# Fitting an antibody to Ligilactobacillus thioredoxin, one variant at a time

A glutamate sits between two lysines on a strand of Ligilactobacillus thioredoxin, offering a binder both a charged side chain and a stretch of backbone for hydrogen bonds. Here we follow an antibody Fv that covers this strand and the neighboring loops and helices. Every structure and binding outcome below is computed, and nothing has been measured.

The target: MAVNLTAKNFETETQDGLVMVDFWADWCQPCKMLNPILEQLEDEFGNQIKFAKVDVEKQMELAEKFGIQNIPAQILFIDGQAKEKVTGYKPKAQFEKYLTKKIADYQAED

The starting Fv: VH: QVQLQQSGAELVKPGASVKLSCKASGYDFTLYAIYWVKQRPGQGLEWIGEIMPESGFTNFNEKFKSKATLTVDKSSSTAYMQLSSLTSEDSAVYYCTRDDVLDYWGQGTLVTVSA VL: DIQMTQSPASLSVSVGETVTITCRASENIYNWLAWYQQKQGKSPQLLVYAASKLADGVPSRFSGSGSGTQYSLKINSLQSEDFGSYYCQHALTLPRTFGGGTKLEIK

Modelled complex:
């Protein structure tokens, strides 16, 4: 299951490898629409990409730090660095193509 | 200071192609999507599409999918839009913008298609 | 595609008046709505995002409200620099469609 991030564990959980971080809140209906897609992606890619989430209501400082103005939003971290922000609702196939390429690129650099 | 500096005005003939540029500065170019927006004279705004600079992935308004090609050059922090098979309906100001909230806009590039 | 219907298309008003511009989405957009101001000959500028949040530097006389399919931009005590065109836009799904615009003119 996706790791819950707080200001306390954020750096440790995101500093190595590929980490997909989902920014969400309970009141966000589009976040709820996206949840089953993210769960399926974790089932498919969880051995190669860590999936994590930030509750923006409980972690407002993290959301502010990364310029999260709208949710749902995802940030792909690579070895501790925020690389790409994705916002809004996207189809599963788009995420699959995206993540497949990022995994391949990351493994080739090793 | 975040800036999006667009290329200069273009006067082109029908059937030609044109490539517009949008140079970004003052932020991490790879983190934020670049969006393109069309505005015909005296008319509203139309979203053309987006490009994610790190991945190169694009999404388009279906109306523009065969008209516009989006690319980036990460080394120069520059996004490009090529418009093909130009007609008079392509005469417009074209803007580049950043992020889903469109918080920064380029100054616009006027494209005039004239026989 | 989600259609955005904006009204009125134009308004002729005086400085000091209160103006309300409305935007209707063809389906629920869950507050994924922004408002932009465009002055003559300039690029659009973000005023409001997430339906009700003011962008940095926007005067408090501007306010956004609404939910579901119905959204509004209100300008209290209109100033001379507020004349121009206003656009709403949804950002829930693709394509990111705009409303048709509202031109705000001096009476």

Numbering runs sequentially along each chain. Antibody residues are marked VH or VL, and unmarked residues belong to the target. At the outset, the VH loops lie along E84 and K85 and reach K90 and K102, while VL covers P30 and the loop around N70. Each variant is built on, and compared with, the best design so far, which we call the working design.

## VH T30R

What does an arginine do at this spot in CDR-H1?

Prediction: VH T30R ranks far worse. The threonine only grazes K83 and E84, and the variant has no reliable pose to inspect. A long, positive side chain beside K83 is a plausible problem.

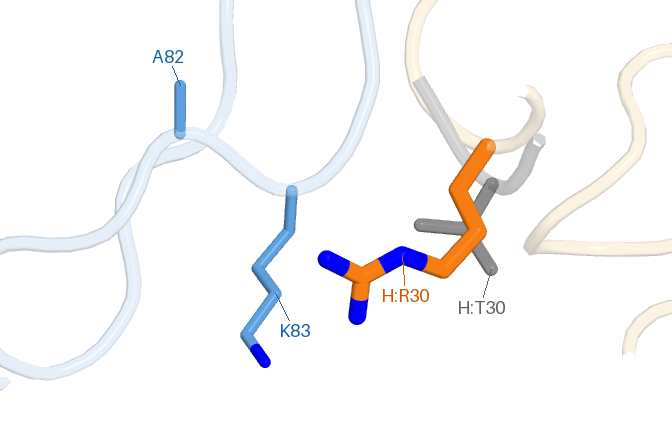
VH T30R near A82 and K83, with the old side chain in gray, the new one in orange and target residues in blue. Here and below, any dashes link polar atoms that lie close in one sampled model; the text goes by what most predictions agree on, which may be fewer bonds.

## VH E54Q/V101S

How does the Fv take a neutral amide in CDR-H2 and a serine in CDR-H3?

Prediction: The pair ranks worse. VH Q54 still packs on E84 and hydrogen-bonds to it through the backbone, but loses the salt bridge to K102. VH 101 brushes Q69 and N70 either way, while VH D100 and VL W32 stop packing on T87. The missing charge is a likely cost, though neither mutation is isolated.

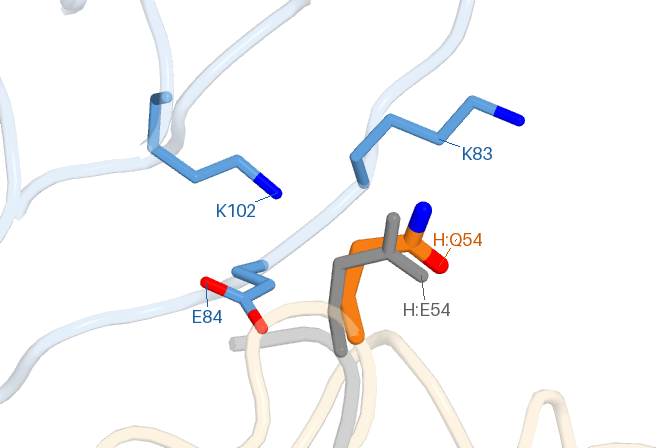
VH E54Q with target residues K83, E84 and K102.

## VL L92M

Can methionine stand in for leucine in CDR-L3?

Prediction: This variant ranks worse. Both side chains pack on P30, but the backbone hydrogen bond between VL 92 and Y89 disappears. The more flexible methionine adds no contact in exchange, which may explain the result.

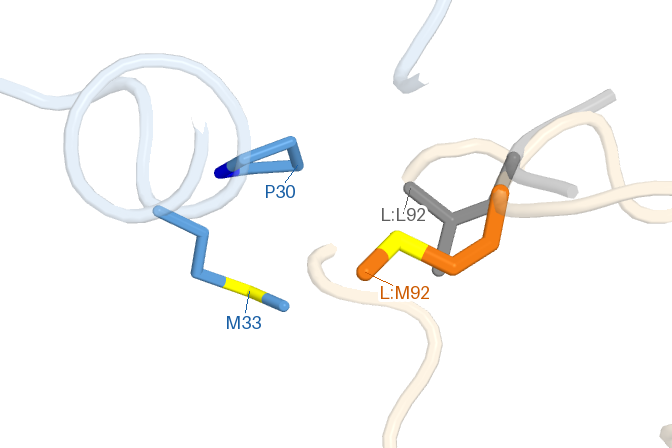
VL L92M beside P30 and M33.

## VH F57V/VL W32Q

What happens when two aromatic residues become smaller ones?

Prediction: Together they rank better and enter the working design. VH F57 packs on K97 and Y98, whereas valine only skims them and K101. VL W32 lies against N70, I71, P72, T87 and G88 and hydrogen-bonds to the I71 backbone, while glutamine makes glancing contact with P30, N70 and I71. VH D100 also loses its hydrogen bond to T87. These thinner contacts do not explain the gain.

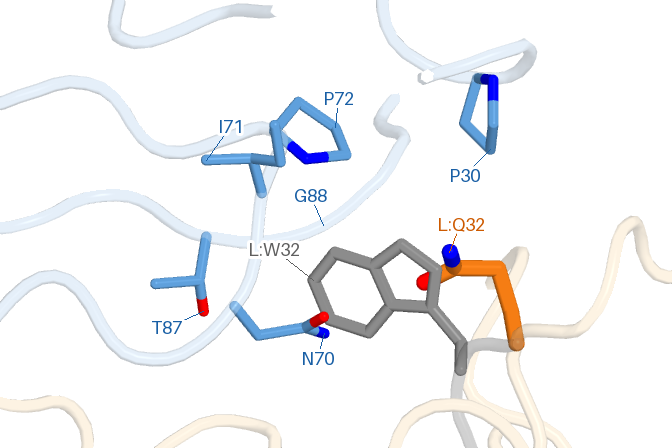
VL W32Q with P30, N70, I71, P72, T87 and G88.

## VL K53L

Does swapping a CDR-L2 lysine for leucine matter?

Prediction: VL K53L ranks worse. Neither residue touches the target consistently. Elsewhere, VH V57 gains packing on K101 and VL L92 on Y89, so the contacts offer no clear reason for the decline.

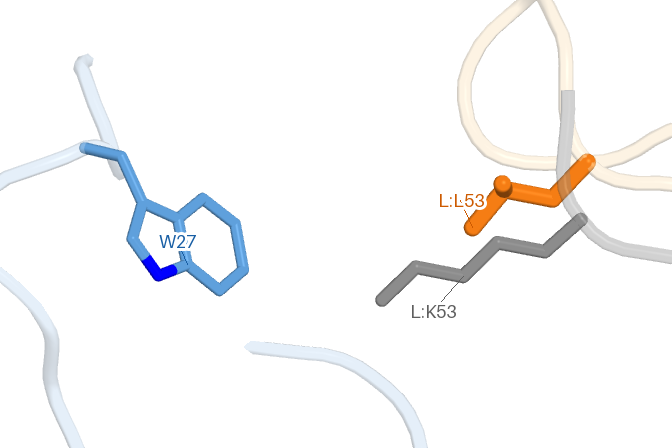
VL K53L and the target's W27.

## VH L31I/P53D

How do a leucine isomer and a new aspartate fare along the strand?

Prediction: The combination ranks worse. VH I31 keeps the backbone hydrogen bond to K85, but its packing shifts from A82 and E84 to K83. VH T30 loses the hydrogen bond it now makes to the K83 backbone. VH 53 hardly reaches E84 in either form, though replacing a rigid proline could loosen the loop.

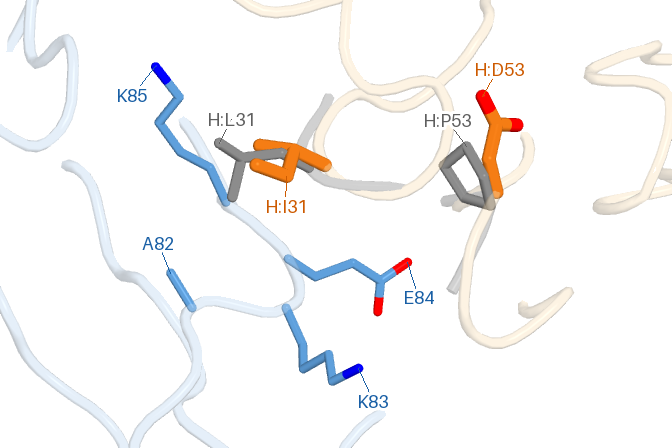
VH L31I/P53D along A82, K83, E84 and K85.

## VH P53H/V101S

What about histidine for that proline, with serine in CDR-H3?

Prediction: These mutations rank worse than the working design. Contacts stay marginal, with E84 for VH 53 and with Q69 and N70 for VH 101. The VH T30 bond to K83 vanishes with this proline replacement too, hinting that the proline helps position the neighboring loop.

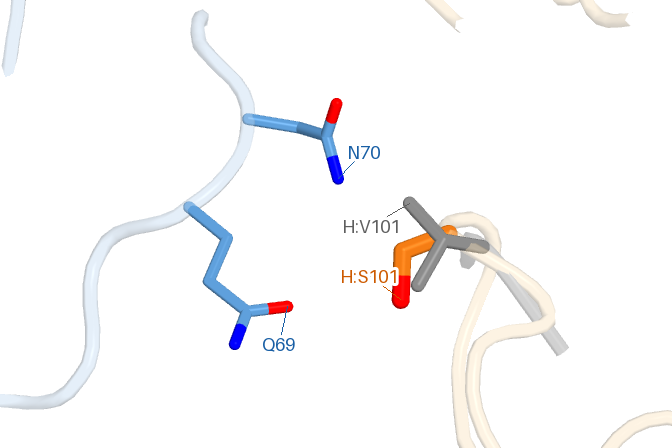
VH V101S next to Q69 and N70.

## VH E54D

What if the acid in CDR-H2 is one carbon shorter?

Prediction: VH E54D ranks better, and the working design takes it on. Aspartate preserves the K102 salt bridge, the packing on E84 and the backbone hydrogen bond to it, despite sitting close to E84's like charge. VH V57 also settles against K101. The shorter side chain may hold the same bridge with less flexibility to lose.

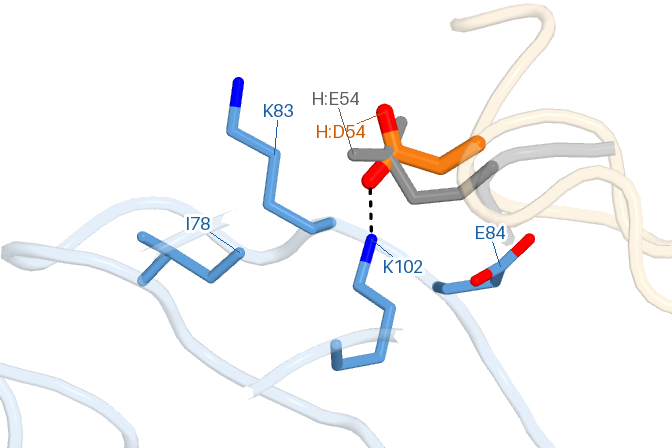
VH E54D among I78, K83, E84 and K102.

## VH T30D/D100S

What comes of adding an acid to CDR-H1 and removing one from CDR-H3?

Prediction: The trade ranks worse. VH 30 exchanges its hydrogen bond to the K83 backbone for packing and a salt bridge with that lysine. VH L31 shifts off E84 toward I75, K83 and K85. Meanwhile, VH S100 packs on T87 but gives up the aspartate's salt bridge to K85. Pairing with K85 may matter more than pairing with K83.

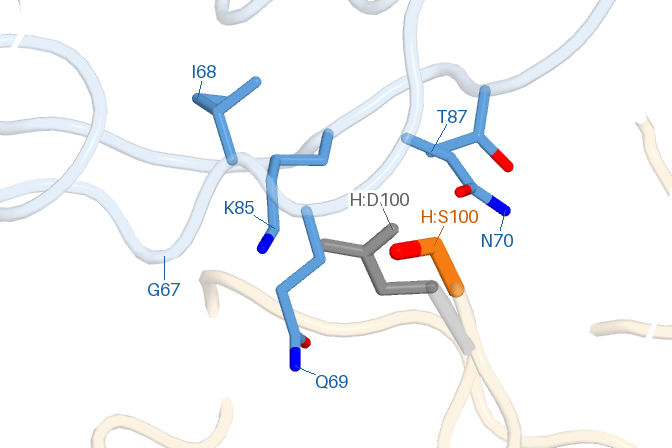
VH D100S with G67, I68, Q69, N70, K85 and T87.

## VH Y32N/VL L94A

How does the interface respond to trimming a tyrosine and a leucine?

Prediction: The ranking is about level, so the working design stays. VH N32 largely surrenders the tyrosine's packing on K85, and VL A94 loses the leucine's faint contact with K90 and Q94. A new hydrogen bond from VL T93 to the Y89 backbone may offset these losses.

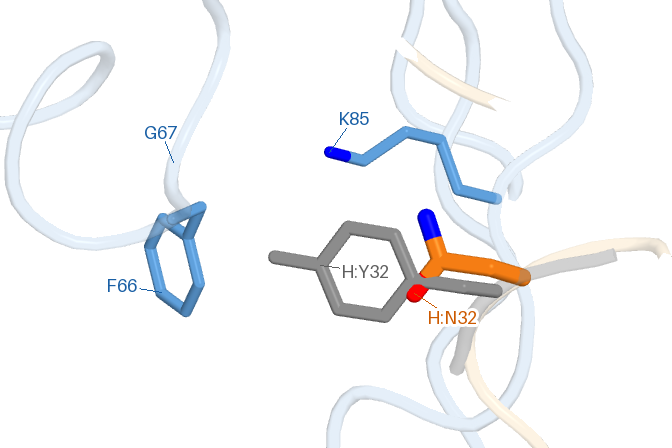
VH Y32N near F66, G67 and K85.

## VH S55T/V101D

How do an extra methyl group in CDR-H2 and another acid in CDR-H3 fare?

Prediction: This variant ranks far worse, with no trustworthy pose. In the working design, VH S55 hydrogen-bonds to E84 through both backbone and side chain and packs on Y98, while VH V101 rests on Q69. Threonine may crowd the serine's niche, or a third consecutive aspartate may unsettle CDR-H3.

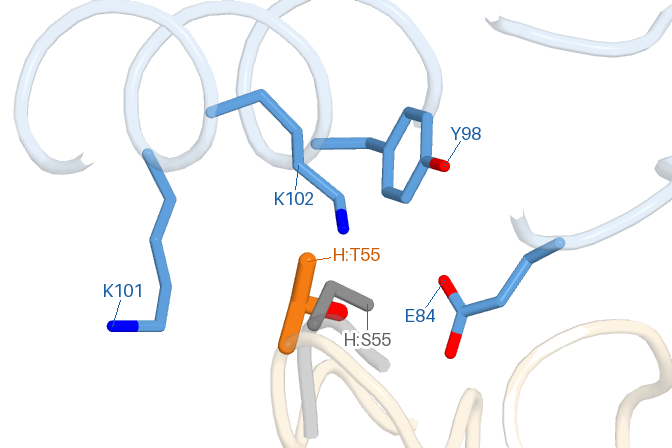
VH S55T with E84, Y98, K101 and K102.

## VH S55I/VL Y30R

What about isoleucine at that serine, plus arginine in CDR-L1?

Prediction: The pair ranks far worse, and the model cannot place it confidently. Isoleucine lacks the hydroxyl that VH S55 offers E84, and arginine replaces the VL Y30 ring that lies on Q29, P30 and M33. Both VH 55 replacements are branched, suggesting tight space, but each comes with a second mutation.

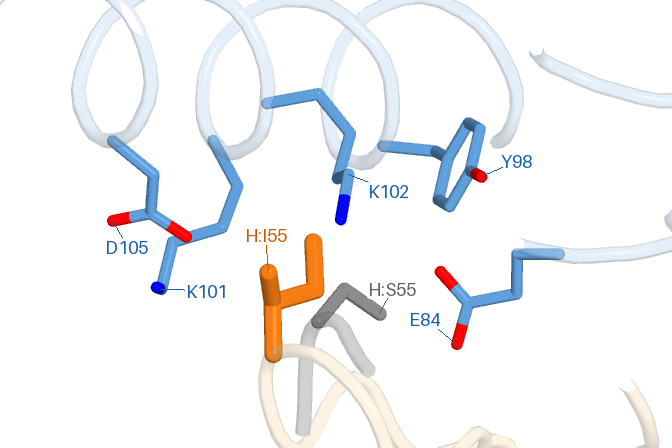
VH S55I, laid onto the earlier design's pose, with E84, Y98, K101, K102 and D105.

## VH D99S/D100S

Can serines take over from the adjacent CDR-H3 aspartates?

Prediction: The double swap ranks far worse and leaves the pose uncertain. Before it, VH D99 packs on and hydrogen-bonds to T87, and VH D100 forms a salt bridge with K85. Serines are shorter and neutral, so the loop probably loses its hold on this lysine.

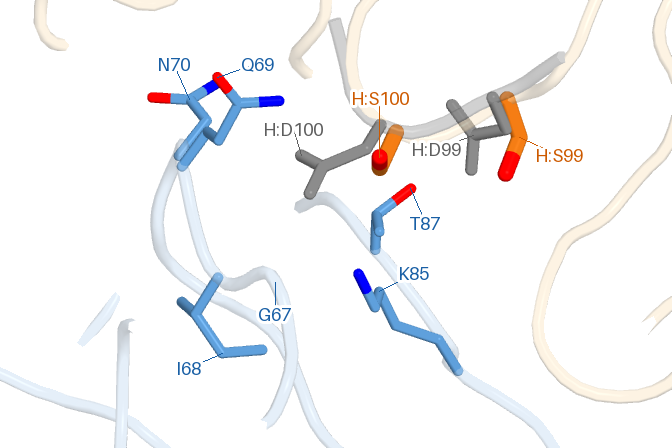
VH D99S/D100S, laid onto the earlier design's pose, with G67, I68, Q69, N70, K85 and T87.

## VH T30R/D103L

How does arginine in CDR-H1 behave alongside a leucine in CDR-H3?

Prediction: They rank worse. VH R30 loses the hydrogen bond to the K83 backbone and puts a positive charge near that lysine, supporting the earlier suspicion of repulsion. VH L103 drops a faint contact with Q69. Elsewhere, VH M52 comes off E84, and VL T93 gains a hydrogen bond to the Y89 backbone.

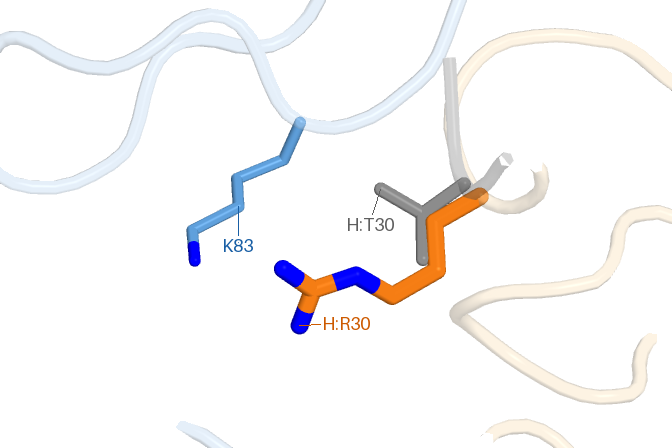
VH T30R beside K83.

## VH L31F/VL L92F

What happens when two interface leucines become phenylalanines?

Prediction: This variant ranks better and becomes the working design. VH F31 adds packing on I75 and K85 to that on A82 and E84. VL F92 extends from P30 to M33 and Y89. Both keep their backbone hydrogen bonds, to K85 and Y89 respectively, although VH M52 stops packing on E84. The rings seem to cover nonpolar surface the leucines leave open, but their separate contributions are unknown.

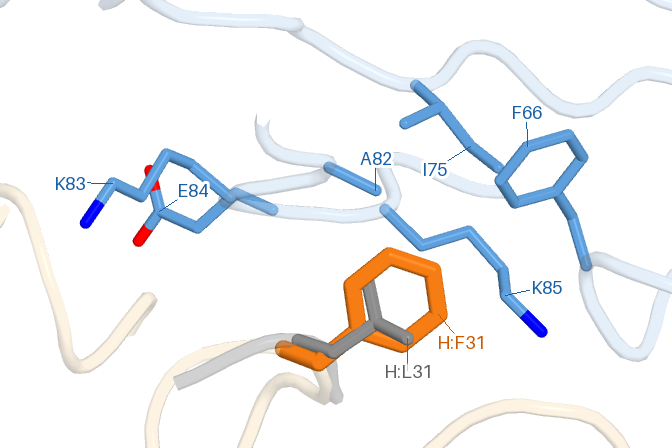
VH L31F with F66, I75, A82, K83, E84 and K85.

## VH D99T

Can threonine do this aspartate's job?

Prediction: VH D99T ranks far worse. The hydrogen bond to T87 goes, leaving the threonine without a steady partner, and VL Q32 loses packing on P30. With no other mutation involved, this suggests that the carboxylate matters even with VH D100 next door.

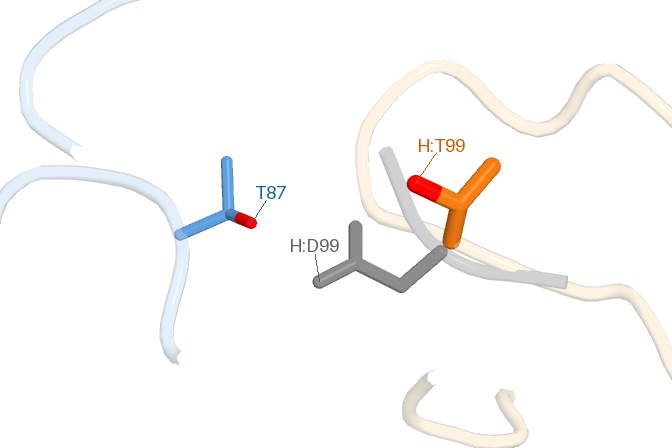
VH D99T and the target's T87.

## VH E50M/VL A50P

What do methionine in CDR-H2 and proline in CDR-L2 bring?

Prediction: The result ranks far worse, without a dependable pose. Methionine cannot make the salt bridge that VH E50 forms with K90. VL A50 only brushes N70, but proline could distort its loop, so either mutation may be responsible.

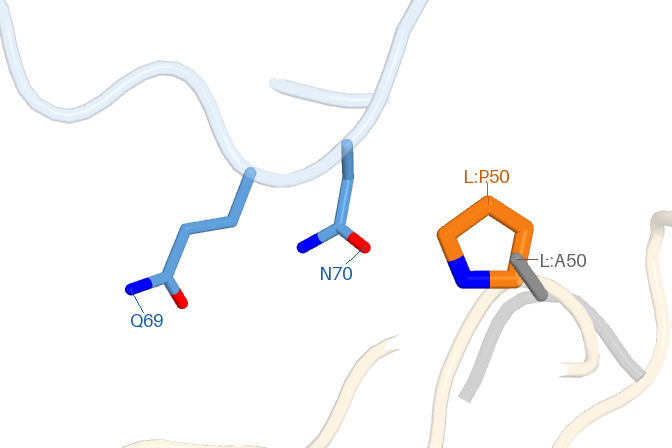
VL A50P near Q69 and N70.

## VH V101I/VL L94E

How does a larger aliphatic residue in CDR-H3 combine with an acid in CDR-L3?

Prediction: The combination ranks better, and both mutations are kept. VH I101 packs on Q69 and N70, which valine only skims. VL E94 turns leucine's glancing contacts into a salt bridge with K90 and a hydrogen bond to Q94. VH M52 returns to E84 and VH D100 hydrogen-bonds to N70, while VL F92 loses its backbone bond to Y89. Closer packing and matched charge plausibly outweigh that loss.

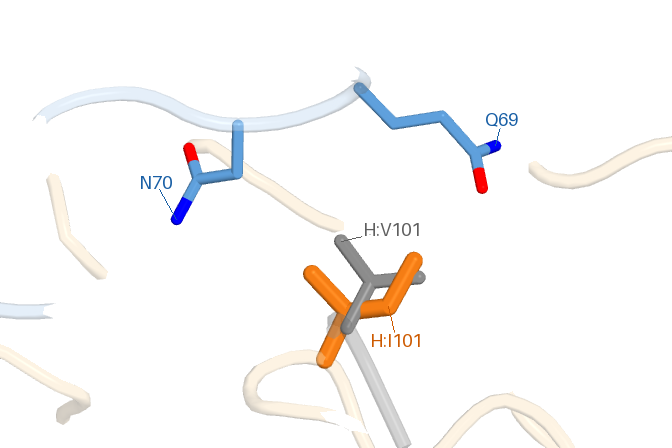
VH V101I beside Q69 and N70.

## What this target wants

The best design overall carries VH L31F/E54D/F57V/V101I and VL W32Q/L92F/L94E. It ranks far better than the start, and its predicted interface is confident.

The final Fv: VH: QVQLQQSGAELVKPGASVKLSCKASGYDFTFYAIYWVKQRPGQGLEWIGEIMPDSGVTNFNEKFKSKATLTVDKSSSTAYMQLSSLTSEDSAVYYCTRDDILDYWGQGTLVTVSA VL: DIQMTQSPASLSVSVGETVTITCRASENIYNQLAWYQQKQGKSPQLLVYAASKLADGVPSRFSGSGSGTQYSLKINSLQSEDFGSYYCQHAFTEPRTFGGGTKLEIK

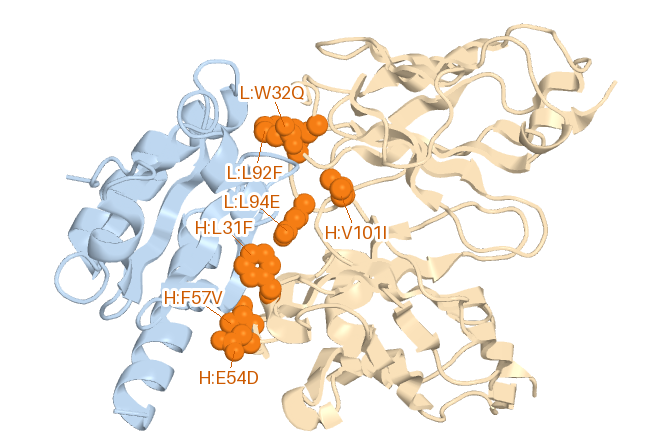
The final complex, with the target in pale blue, the binder in pale orange and side chains that differ from the start as orange spheres.

The predictions favor acids facing the target's lysines: VH D54 at K102, VH E50 and VL E94 at K90, and VH D99 with D100 around K85, T87 and N70. Those two aspartates trade partners between models, so both look worth keeping.

They also favor aromatic rings on the nonpolar patches, with VH F31 against I75 and A82, and VL Y30 and F92 over P30 and M33. Backbone hydrogen bonds from VH 31 to K85, and from VH 54 and a small VH S55 to E84, secure the strand. Moderate side chains suit the remaining spots: VH V57 on the Y98 helix, VH I101 on Q69 and N70, and polar VL Q32 bonding to N70 and I71. Most of these preferences come from paired mutations and remain tentative.

The models argue against a positive charge beside K83 and against neutralizing the interface acids. More tentatively, they discourage branching at VH 55 and replacing VH P53.